Side-chain replacements in a nanobody against a heme-binding protein

The target is a heme-binding protein from Pseudomonadota: MSLELASKAVDGAIKDCRKKGYSVAVAVVDRGGNVTALLRDRFAGPHTIETAIRKAWTANSFRQSTAVLAGMLKEGRIPDQVQHNPGALLVGGGLVITAQGETLGGIGVSGAPPGSSERDSIDGACAEAGLAAIWEDLELAE

The starting nanobody, numbered sequentially like the target, is: DVQLQESGGGLVQAGGSLRLSCAASGSILSLVMVGWWRQAPGKEREFVARIDNDGDITLADSVKGRFTISIDSAENTLALQMNRLKPEDTAVYYCFAFKSQAYWGQGTQVTVSS

All complexes described here are computer models, and every binding outcome is a prediction drawn from them rather than a measurement.

The first variant carries S100A in CDR3 and is expected to be a far weaker binder than the starting design, our initial incumbent. Binder S100 hydrogen-bonds to target E128 through both its backbone and its side chain. Alanine lacks the hydroxyl, which may matter in this setting, but the variant's modeled position is too uncertain to show its contacts.

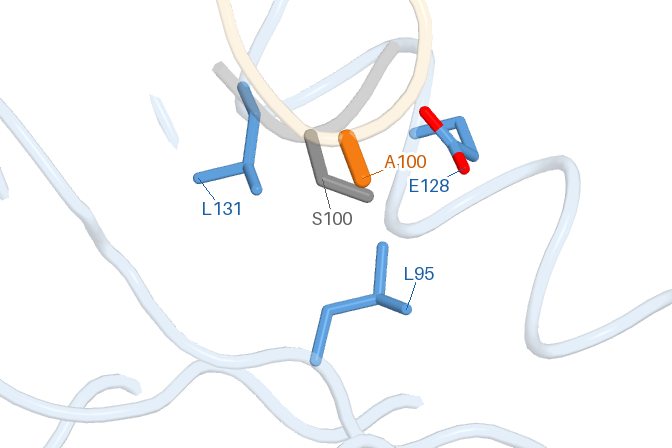
Binder S100A near target L95, E128 and L131, with the old side chain gray, the new one orange and target residues blue. Only one of the repeated predictions is pictured each time, with dashes for its possible hydrogen bonds; the text counts only contacts that most of the models share.

Combining F98L and S100F in CDR3 also gives a much weaker predicted binder. Binder F98 rests against target L131, A132 and W135, a largely nonpolar patch on a helix. Leucine offers less surface there, while phenylalanine at 100 puts bulk in place of a hydroxyl. No reliable arrangement emerges, and either replacement could be responsible.

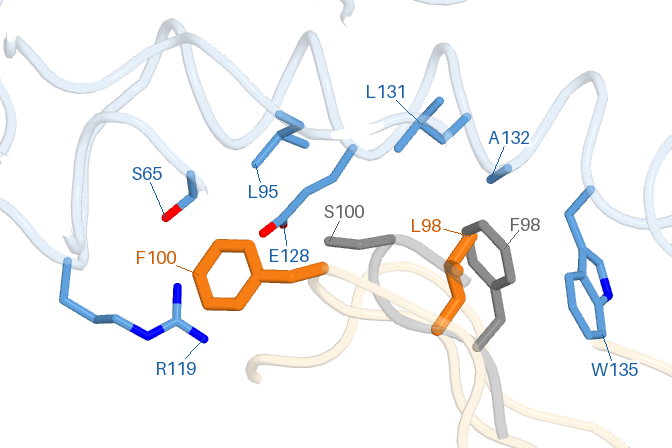
Binder F98L and S100F, with target residues including E128, L131, A132 and W135.

With F98Y alone, the nanobody is expected to bind far more weakly. The model cannot place it with assurance. Tyrosine adds only a hydroxyl, so the patch around target L131, A132 and W135 may lack room or a partner for a polar group.

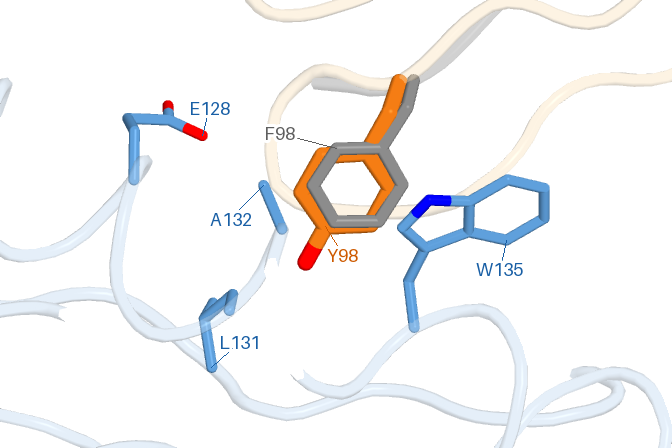
Binder F98Y beside target E128, L131, A132 and W135.

D54T, in CDR2, leaves predicted binding about the same, and the incumbent stays. Binder D54 forms a salt bridge with target K19, whereas neutral threonine makes no lasting contact. The aspartate's bridge therefore seems to contribute little.

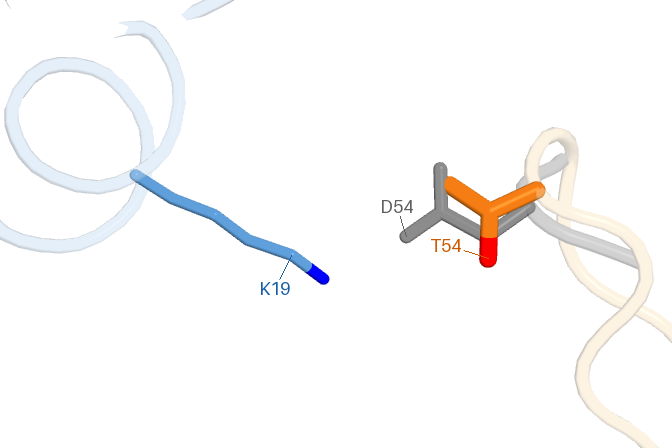
Binder D54T and target K19.

The S100T variant is expected to be a weaker binder. Threonine retains a hydroxyl, but its extra methyl group may hinder the approach to target E128. This is conjecture, since the modeled complex is unreliable.

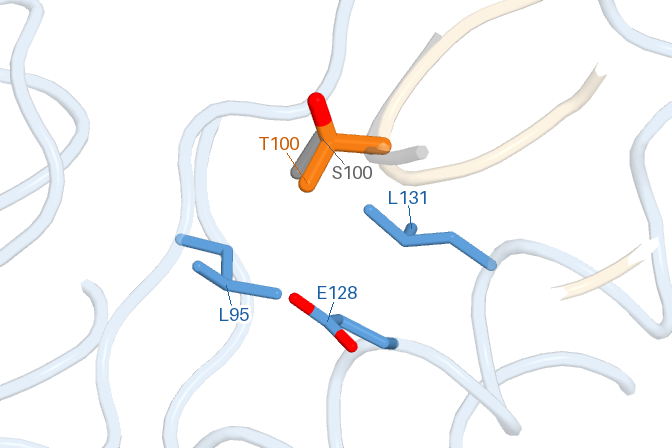
Binder S100T near target L95, E128 and L131.

Together, S100D and Q101R in CDR3 make for a far weaker predicted binder. Aspartate brings negative charge to a position facing target E128, and arginine replaces a glutamine that lies against target T98. Repulsion is plausible, but the new contacts cannot be established.

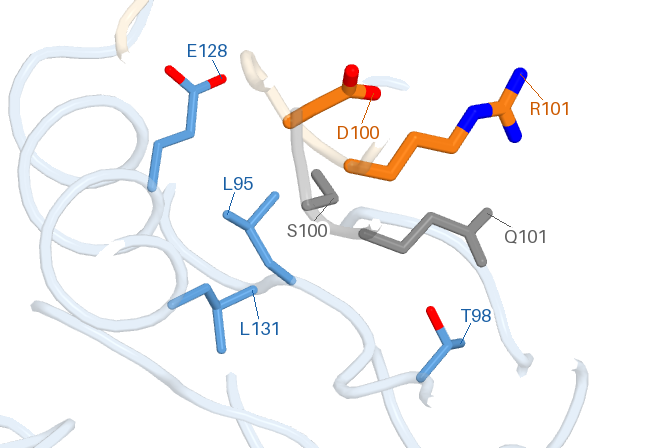
Binder S100D and Q101R with target L95, T98, E128 and L131.

The next variant pairs D54R with K99E in CDR3 and is expected to bind much more weakly. Binder D54 faces target K19, and binder K99 grazes target E128, so each reversal could bring like charges together. The model finds no dependable fit that would tell their effects apart.

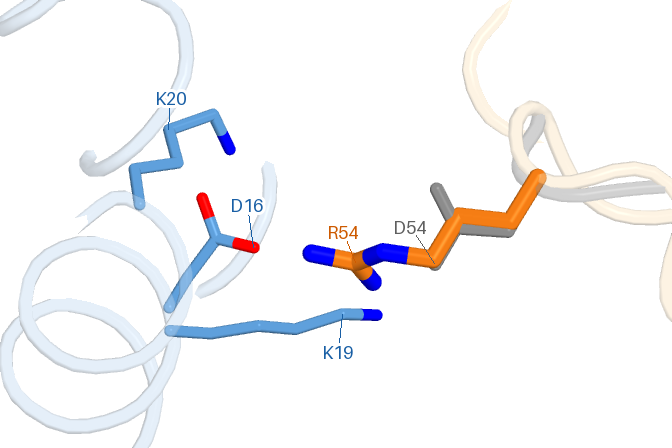
Binder D54R near target D16, K19 and K20, with the variant laid onto the earlier design's pose.

A far weaker binder is also predicted for F96W with A102E, both in CDR3. Binder F96 and A102 lean on target W135, and A102 also meets target E139. Tryptophan may crowd the site and glutamate may repel E139, though the variant's placement remains unresolved.

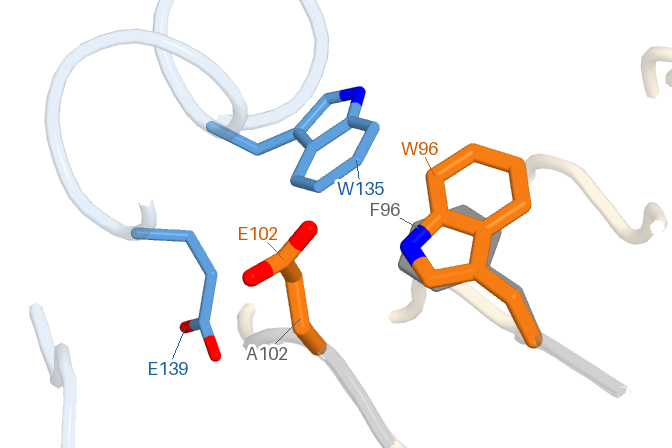
Binder F96W and A102E near target W135 and E139, with the variant laid onto the earlier design's pose.

S100K with A102Y is expected to weaken binding greatly. Lysine could in principle pair with target E128, and tyrosine could stack on target W135, but the model supports no definite complex. Both replace small residues, so space may be limiting.

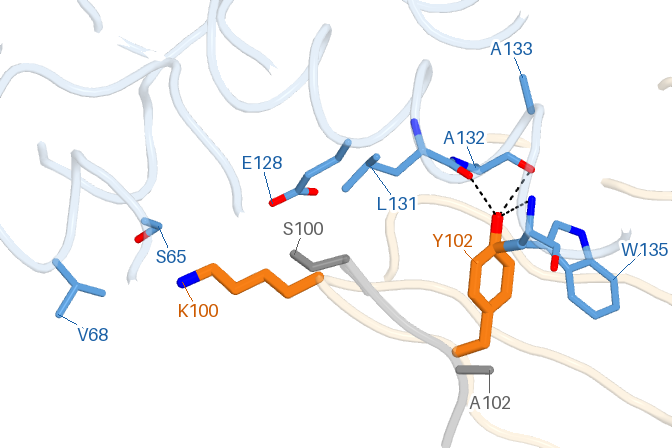
Binder S100K and A102Y, with target residues including E128, L131, A132 and W135.

The variant bearing M33Y in CDR1 and K99H is predicted to be a much weaker binder. A rigid ring replaces the flexible methionine against target W135, and histidine removes most of the positive charge near target E128. With its position in doubt, the cause stays open.

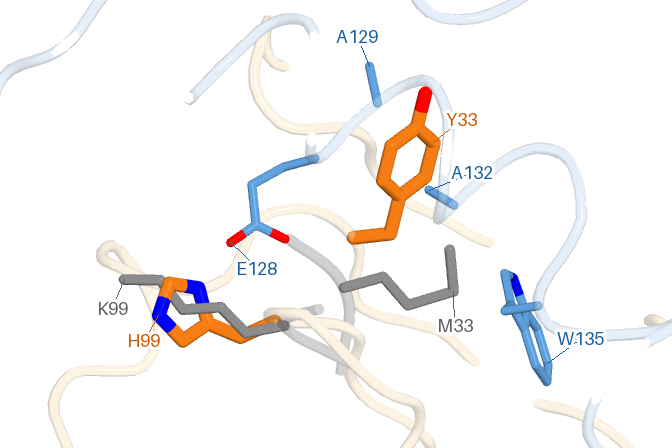
Binder M33Y and K99H with target E128, A129, A132 and W135.

D54E is expected to give a stronger binder, and this variant becomes the incumbent. Glutamate keeps the salt bridge to target K19. Its additional methylene may let the charges meet with less strain, which would fit the small contribution of the shorter aspartate.

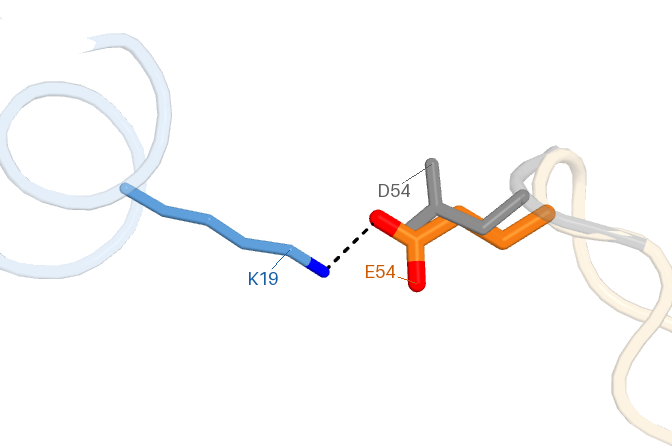
Binder D54E and target K19.

Adding V32F in CDR1 and E54S to this incumbent yields a weaker predicted binder. Where binder V32 meets only target E128, phenylalanine also reaches A129 and A132. Serine, however, gives up the salt bridge and only brushes target K19. Binder W37 also loses touch with target L140, as does binder Q101 with target T98. These losses may outweigh the ring's broader contact.

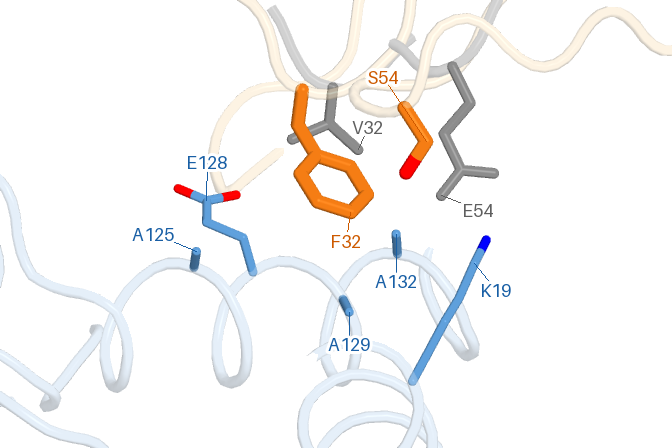
Binder V32F and E54S with target K19, A125, E128, A129 and A132.

The combination of V32Y and S100A is expected to be a stronger binder and takes over as incumbent. Binder Y32 spreads across target E128, A129 and A132, where the small alanines plausibly leave room for a ring. Binder A100 loses the side-chain hydrogen bond to E128 but keeps the backbone one. S100A thus fares differently than it did alone, perhaps because Y32, the inherited E54, or both make the hydroxyl dispensable.

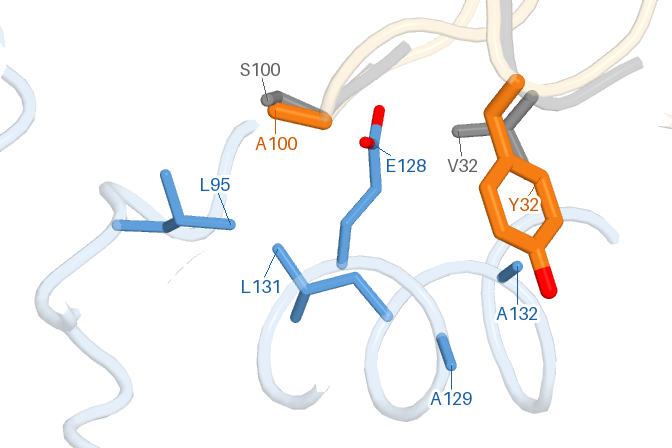
Binder V32Y and S100A with target L95, E128, A129, L131 and A132.

Introducing F96Y produces what is expected to be a far weaker binder. Binder F96 sits against target W135, and an added hydroxyl may be hard to accommodate in these surroundings. The complex is too poorly defined to confirm this.

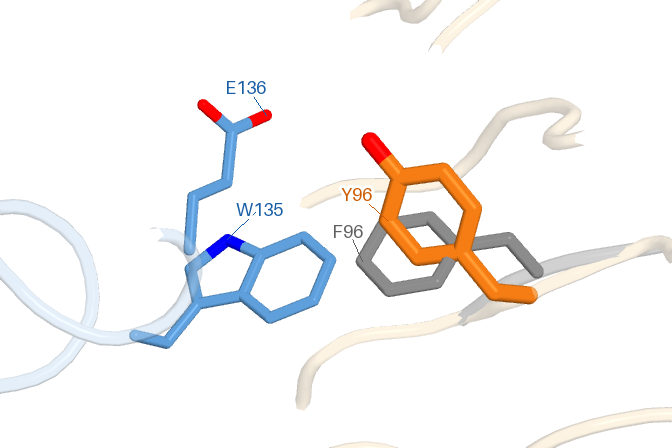
Binder F96Y beside target W135 and E136.

When F96Y comes with M33E, the variant is predicted to be a stronger binder than the incumbent and replaces it. Binder M33, by now only skimming target W135, gives way to a glutamate that hydrogen-bonds to it, despite the like charge of target E136 nearby. Binder Y96 preserves the ring contact with W135, and framework W104 gains contact with target L140. Comparison with F96Y alone shows that M33E makes the difference when Y96 is present, possibly through the new hydrogen bond. Whether Y96 itself helps is untested.

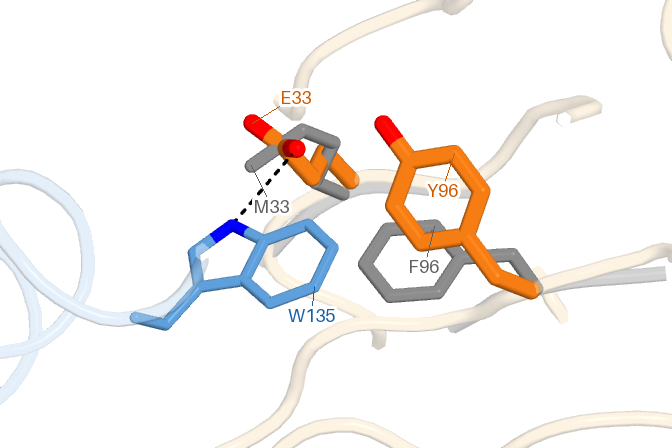
Binder M33E and F96Y around target W135.

F98I is expected to make a much weaker binder, so the incumbent stands. Isoleucine is nonpolar but smaller and branched, and probably cannot cover target L131, A132 and W135 as the flat ring does. The model offers no trustworthy contacts for it.

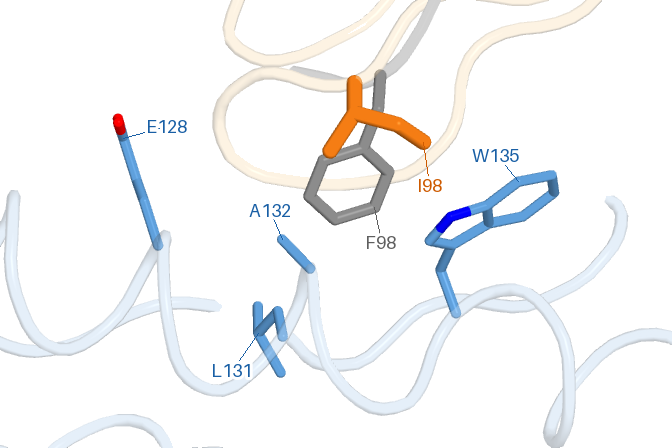
Binder F98I beside target E128, L131, A132 and W135.

The best design carries V32Y, M33E, D54E, F96Y and S100A. Its interface is modeled with confidence, and it is expected to be a far stronger binder than the starting nanobody.

Its sequence is: DVQLQESGGGLVQAGGSLRLSCAASGSILSLYEVGWWRQAPGKEREFVARIDNEGDITLADSVKGRFTISIDSAENTLALQMNRLKPEDTAVYYCYAFKAQAYWGQGTQVTVSS

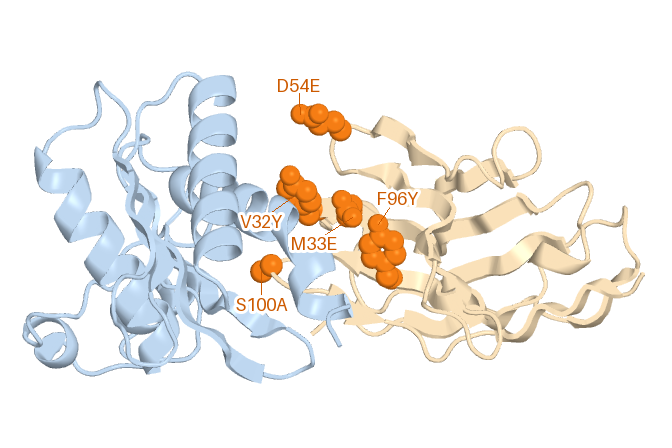
The whole final complex, with the target pale blue, the binder pale orange and side chains that differ from the start as orange spheres.

The predictions favor a binder that covers the target's helical surface from E128 to L140 and encloses W135 with aromatic side chains, here W37, Y96, F98 and W104. Phenylalanine is preferred at binder position 98, where every variant with another residue fares badly. Tyrosine at 96 is favored only alongside E33, which hydrogen-bonds to W135. Tyrosine at 32 suits the surface over target A129 and A132, at least in company with A100.

Around this core, the models favor glutamate at binder position 54 for target K19 and a small residue at 100 whose backbone can bond to target E128. They retain binder R50 paired with target E136, Q101 against target T98, and W104 hydrogen-bonded to target E139. They disfavor the variants with bulky or charged residues at 100 or 102, and the one with reversed charges at 54 and 99, although most of that evidence comes from paired replacements.